Q: A glutamate on one of the target's strands meets both an arginine and a tyrosine of the starting nanobody. The target is a bacterial TusA-related sulfurtransferase, possibly one domain of it.

Target sequence: MAVKFEQTGDGAYSLDVRGYSCPHPQMYTKKALEKMAAGDVLTLQFDNPSSGESILAMCESSGNELIDRADGSDGSTWKIQKA

Starting nanobody: EVQLVESGGGLVQAGGSLGLSCSASGLTLPVINDGWYRQAPGKQREFVARIYSDGSTKYADTVKGRFTISRDNAKNTVYLQMNSLKPEDTAVYYCSSLVRSFALYWGQGTLVTVSS

Computed backbone of the complex, before any changes:
Amino acid sequence: MAVKFEQTGDGAYSLDVRGYSCPHPQMYTKKALEKMAAGDVLTLQFDNPSSGESILAMCESSGNELIDRADGSDGSTWKIQKA
Amino acid sequence: EVQLVESGGGLVQAGGSLGLSCSASGLTLPVINDGWYRQAPGKQREFVARIYSDGSTKYADTVKGRFTISRDNAKNTVYLQMNSLKPEDTAVYYCSSLVRSFALYWGQGTLVTVSS
Repeated sequence: MAVKFEQTGDGAYSLDVRGYSCPHPQMYTKKALEKMAAGDVLTLQFDNPSSGESILAMCESSGNELIDRADGSDGSTWKIQKA
Repeated sequence: EVQLVESGGGLVQAGGSLGLSCSASGLTLPVINDGWYRQAPGKQREFVARIYSDGSTKYADTVKGRFTISRDNAKNTVYLQMNSLKPEDTAVYYCSSLVRSFALYWGQGTLVTVSS
């Protein structure tokens, strides 16, 4: 199944990588952020529990910022602002 | 209606200083962060500086030590003080506000030209 990366509004994007295991959630998140302009916001959905740390580490190294975090039993929805 | 209005742009010689302002009106939700971004002709918009609701700040490496972001909450205004300006700082500068609903608002931009 192809990764679903879509613009949902002016300066707003979504990326759904539920069902993927490492390294794909972090890898696709990085690629999505590279396509976005600085300041724009990505809403990211993933459900692999170990992906959160790798995505956070990638954000710290790239300067992108986790601005919201919602973790649940069925997965996570995070918002990341492109630097 | 939310409006962000930048001011303070203009022509300045290299090594000079310039202060930008961003006045916000119509905001009805608390701000997560305010930011300054810039876009030079033919280039992608890039991050310059961000100030958070707790007063902490973040800067792009290319401007650290030269630029300072600040906020006056009473005036609902965000500032960017730019010192030691270089020709490569020439760009249209945009302010932004990200509010608690994750709505992102932008100003119209103000042109800064740094001549050698």

How should I read the trials?

A: Every structure and binding outcome here is computed, and none is measured. Numbering is sequential along each chain, not by an antibody scheme. That glutamate is the target's Glu65. Each trial replaces nanobody residues in the reference, meaning the best design so far.

Q: Does predicted binding survive Arg50Leu intact?

A: No, it weakens sharply. In CDR2, Arg50 forms a salt bridge with target Glu65 and lies against target Gln81. The variant has no reliable pose, plausibly because leucine cannot pair with the acid.

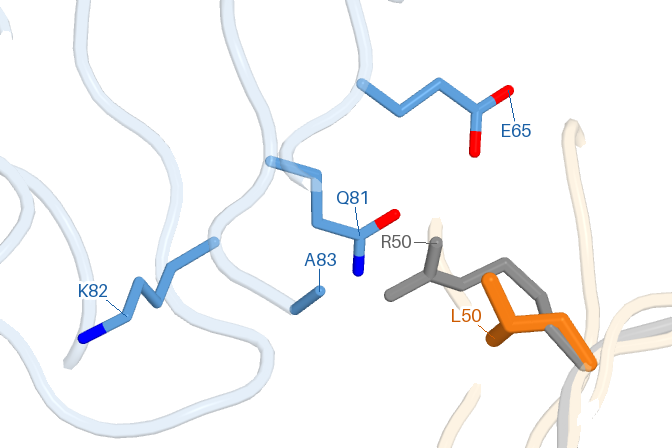
Arg50Leu overlaid on the reference pose near target Glu65 and Gln81, with the old side chain gray, the new one orange and target residues blue. Each close-up shows one of several predicted models, with close polar atoms joined by dashes; the text goes by what most predictions agree on, which may be fewer bonds.

Q: Say whether Tyr52Trp, Leu98Ile and Leu104Val together raise predicted binding.

A: They don't; they lower it greatly. Tyr52 hydrogen-bonds to target Glu65 and rests against it, while both CDR3 leucines only graze the target. No dependable pose emerges, and the blame cannot be divided.

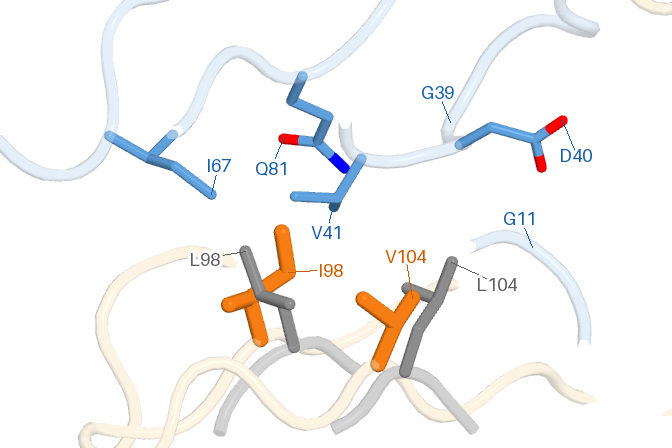
Leu98Ile and Leu104Val near target Gly39, Val41, Ile67 and Gln81.

Q: Is the Arg50Asp variant predicted to bind more strongly or weakly than the reference?

A: Far more weakly, with no settled pose. An acid replaces the salt-bridge partner of target Glu65, probably turning attraction into repulsion.

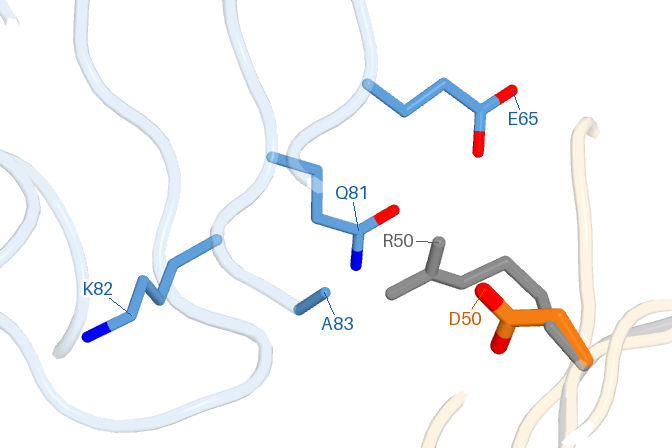
Arg50Asp overlaid on the reference pose near target Glu65 and Gln81.

Q: Does modelled binding hold up under Tyr52Glu, Leu98Val and Phe102Asn?

A: No, it weakens, and the pose is uncertain. Phe102 in CDR3 covers target Ile67, Asp68 and Lys79. Losing that ring could hurt, as could an acid beside target Glu65 or a shorter residue 98.

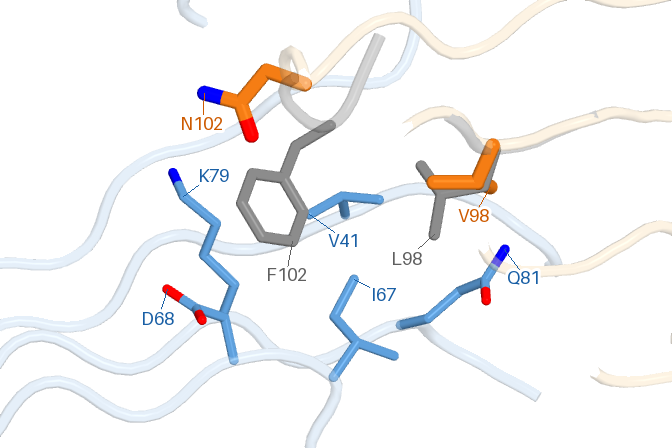
Phe102Asn and Leu98Val overlaid on the reference pose near target Val41, Ile67, Asp68 and Lys79.

Q: Say whether Arg50Glu, Tyr52Arg and Leu104Ile raise predicted binding.

A: They don't; it falls steeply, leaving no trustworthy pose. Arginine at 52 apparently cannot make up for an acid at 50 facing target Glu65, though the three effects are entangled.

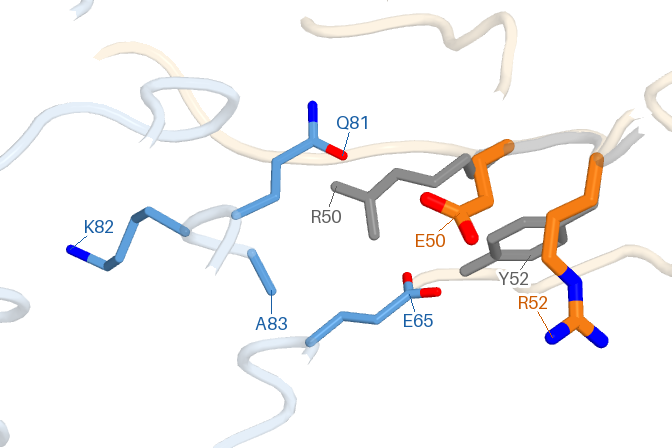
Arg50Glu and Tyr52Arg overlaid on the reference pose near target Glu65 and Gln81.

Q: Is Tyr52His a stronger or weaker binder in the predictions?

A: Much stronger, and it becomes the reference. Histidine keeps both the hydrogen bond and the close fit with target Glu65. Arg50 gains a hydrogen bond to target Gln81, and Leu98 settles against target Val41. The smaller polar ring may let the surfaces sit closer.

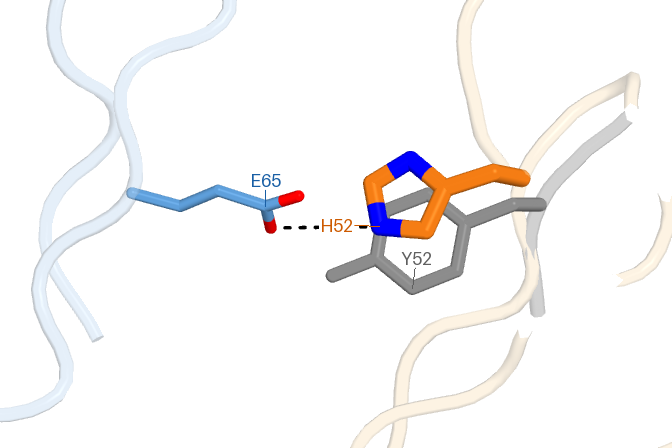
Tyr52His beside target Glu65.

Q: Does predicted binding come through His52Phe, Phe102Ile and Leu104Gly intact?

A: No, it weakens greatly. Phe52 touches target Glu65 but cannot hydrogen-bond to it, and Arg50 loses its salt bridge. Ile102 gives up the target patch around Ile67 and only brushes Val41, while Gly104 makes no lasting contact. New links from Tyr37, Lys58 and Leu98 to target Gln81, Glu65 and Ile67, respectively, apparently fail to compensate.

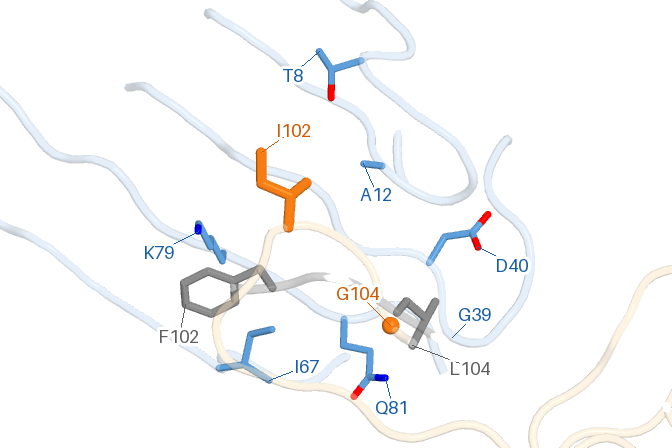
Phe102Ile and Leu104Gly near target Gly39, Ile67, Lys79 and Gln81.

Q: Say whether Asn33His, Lys58Arg and Leu98Phe raise modelled binding.

A: They don't; they lower it sharply. In the reference, Asn33 of CDR1 hydrogen-bonds to target Gln81, Lys58 of CDR2 to the backbone of target Gly63, and Leu98 meets target Val41. Three bulkier side chains may crowd the interface, but there is no credible pose to show it.

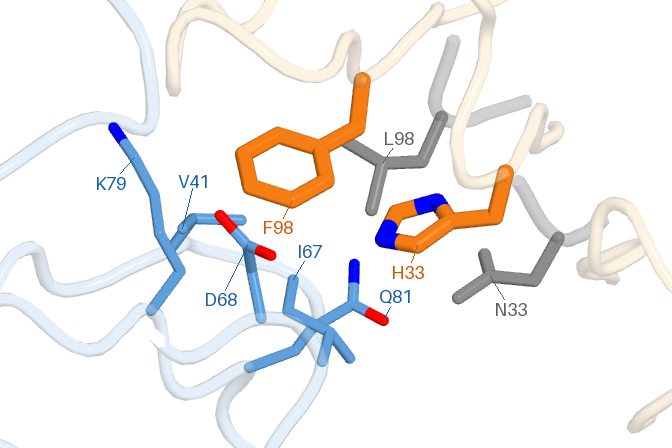
Leu98Phe and Asn33His near target Val41, Ile67 and Gln81.

Q: Is Val31Ile expected to be stronger or weaker than the reference?

A: Neither, about on par, so it is not kept. Neither side chain at this CDR1 position steadily touches the target, so the extra carbon probably has little to act on.

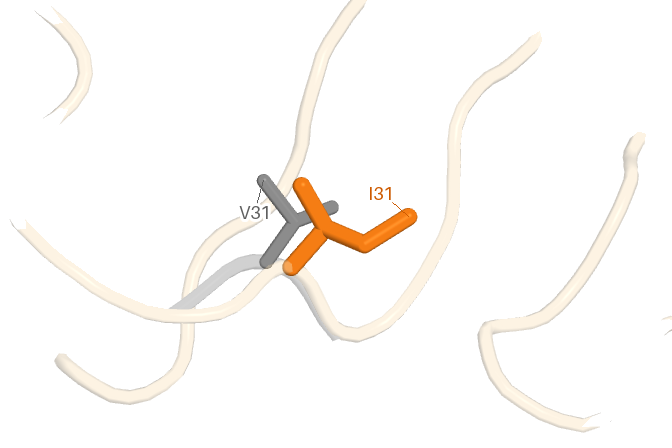
Val31Ile, with no target residue close enough to draw.

Q: Does predicted binding withstand Asn33Gln, His52Val and Lys58Arg?

A: No, it drops steeply, and the pose is unresolved. Valine cannot reproduce the hydrogen bond to target Glu65, and the longer side chains may misplace those to target Gln81 and Gly63. No single cause is isolated.

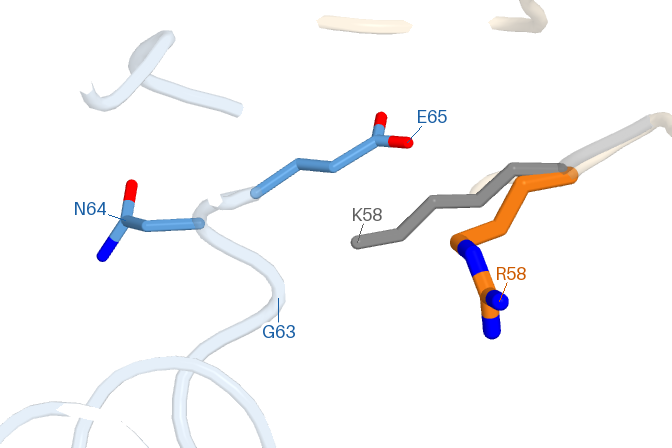
Lys58Arg overlaid on the reference pose near target Gly63, Asn64 and Glu65.

Q: Say whether Ala103Glu raises computed binding.

A: It doesn't; it lowers it. This CDR3 position has no stable target contact before or after, so the contacts don't explain the loss.

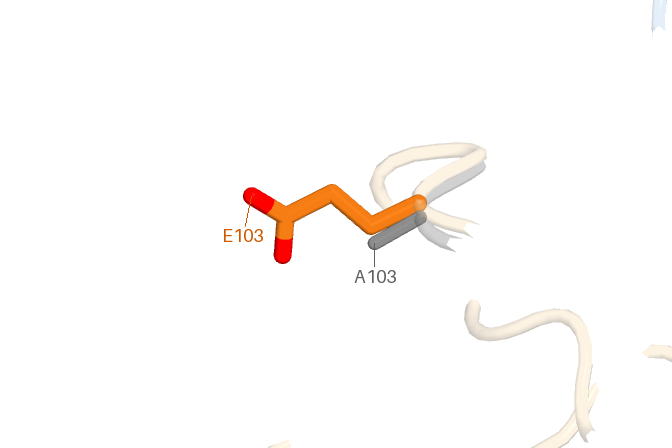
Ala103Glu, with no target residue within drawing range.

Q: Is the variant with Arg50Lys, Val99Thr and Ala103Glu predicted to be stronger or weaker?

A: Stronger, and all three pass into the reference. Lys50 keeps the salt bridge to target Glu65 and the hydrogen bond to target Gln81, though it loses arginine's snug fit against Gln81 and a hydrogen bond to the backbone of target Lys82. Ile32 and Leu98 now lean on target Ile67, and Tyr37 hydrogen-bonds to Gln81. Positions 99 and 103 stay clear of the target. The slimmer lysine may let its neighbours close in, but the credit belongs to the set, especially as Ala103Glu alone was unfavorable.

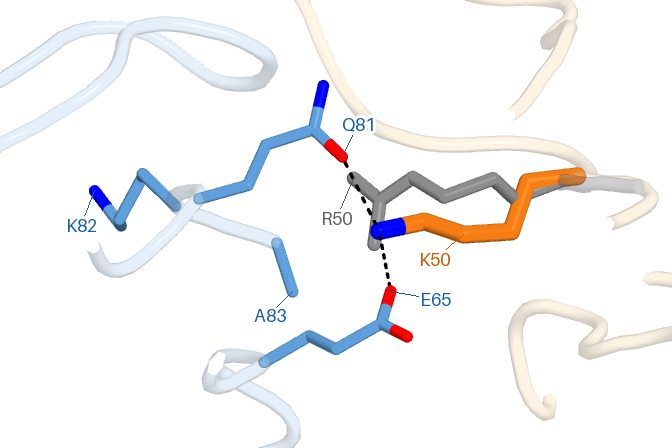
Arg50Lys near target Glu65, Gln81 and Lys82.

Q: Does modelled binding survive Leu98Val intact?

A: No, it weakens. Leucine presses against target Val41 and Ile67, whereas valine only skims Ile67 and Gln81. It seems too short to cover this hydrophobic patch.

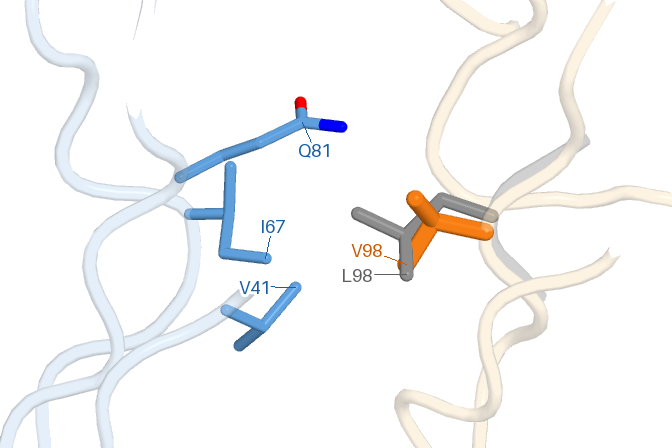
Leu98Val near target Val41, Ile67 and Gln81.

Q: Say whether Asn33Met raises predicted binding.

A: It doesn't; it lowers it greatly. Methionine trades the hydrogen bond to target Gln81 for contact with target Ile67, while Ile32 and Leu98 lose their hold on Ile67. It appears to displace useful neighbours as well as removing a polar partner.

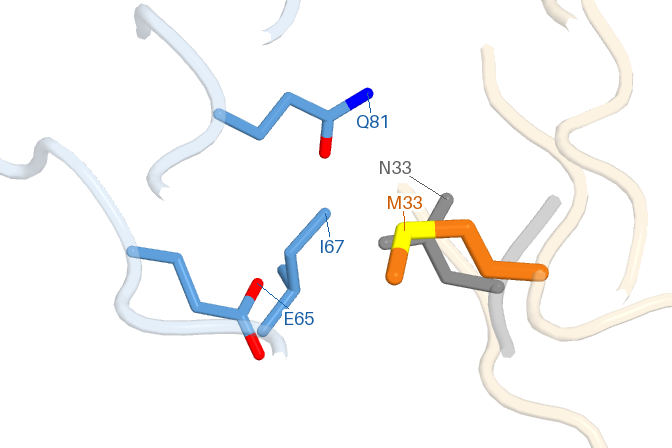
Asn33Met near target Glu65, Ile67 and Gln81.

Q: Is Leu104Phe a stronger or weaker binder in the predictions?

A: Far weaker. Leucine lightly touches target Gly39, Asp40 and Gln81, and phenylalanine sits firmly against Gly39. That firmer contact doesn't explain the loss, though the ring may be too bulky here.

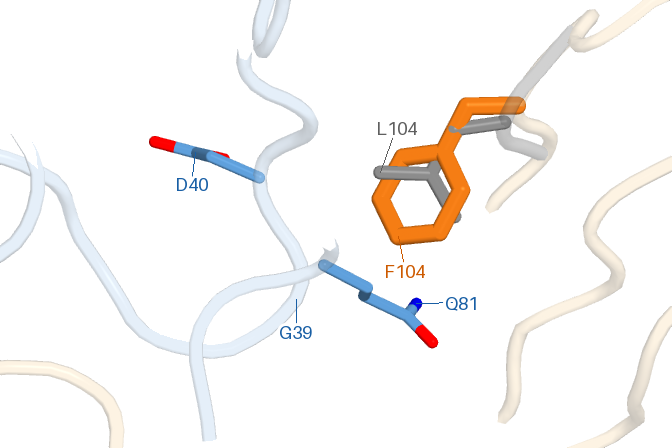
Leu104Phe near target Gly39, Asp40 and Gln81.

Q: Does predicted binding hold through Ile32Val, Leu98Gln and Phe102Trp?

A: No, it weakens sharply. Trp102 still covers target Ile67, Asp68 and Lys79, but Val32 hardly reaches Ile67, and polar Gln98 only grazes target Val41, Ile67 and Gln81. Thinner hydrophobic contact is a plausible cause, though tryptophan may contribute.

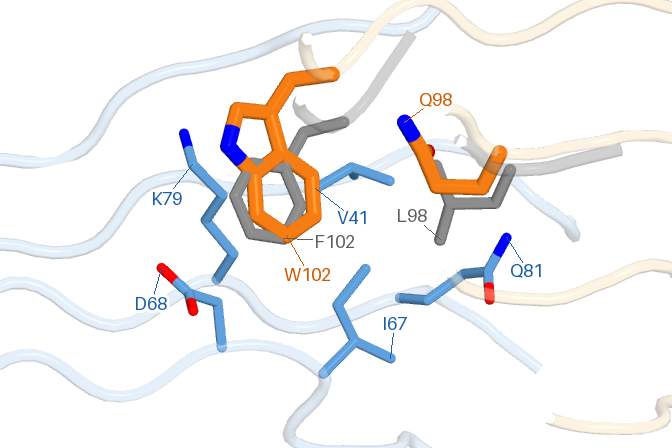
Phe102Trp and Leu98Gln near target Val41, Ile67, Asp68 and Lys79.

Q: Which design is best overall?

A: The one carrying Arg50Lys, Tyr52His, Val99Thr and Ala103Glu. It is predicted to bind far better than the start, with a confidently modelled interface.

Final nanobody: EVQLVESGGGLVQAGGSLGLSCSASGLTLPVINDGWYRQAPGKQREFVAKIHSDGSTKYADTVKGRFTISRDNAKNTVYLQMNSLKPEDTAVYYCSSLTRSFELYWGQGTLVTVSS

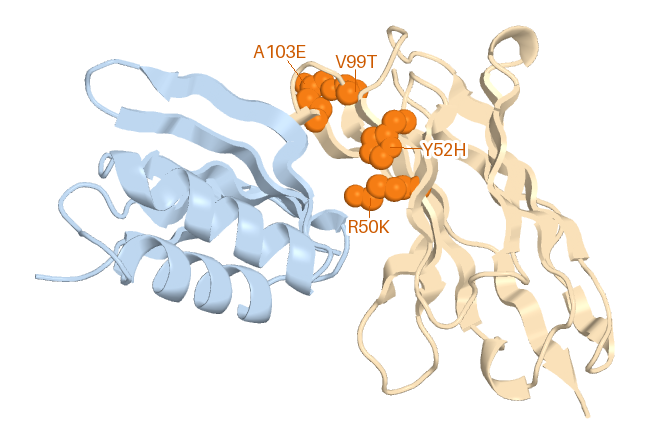
The whole final complex, with the target pale blue, the binder pale orange and side chains that differ from the start as orange spheres.

Q: What does this target want from a binder?

A: Facing target Glu65, the predictions favor a positive side chain at 50, lysine in the best design, and a compact hydrogen-bonding ring, histidine, at 52. For target Gln81 they favor polar partners: Asn33, Tyr37 and Lys50. The target's Val41 and Ile67 suit hydrophobic side chains with enough reach, Leu98 on both and Ile32 on Ile67, with aromatic Phe102 spanning Ile67, Asp68 and Lys79.

The framework, never varied here, completes the modelled interface. Arg45 pairs with target Asp40 and the backbone of target Ala38, Tyr37 and Trp106 lie against target Gly39, and Phe47 meets target Ala83.

The predictions argue against leucine or an acid at 50, methionine at 33, shortening 98 to valine and enlarging 104 to phenylalanine. They favor keeping the polar pairings and the hydrophobic fit together, since a new contact can come with a worse design.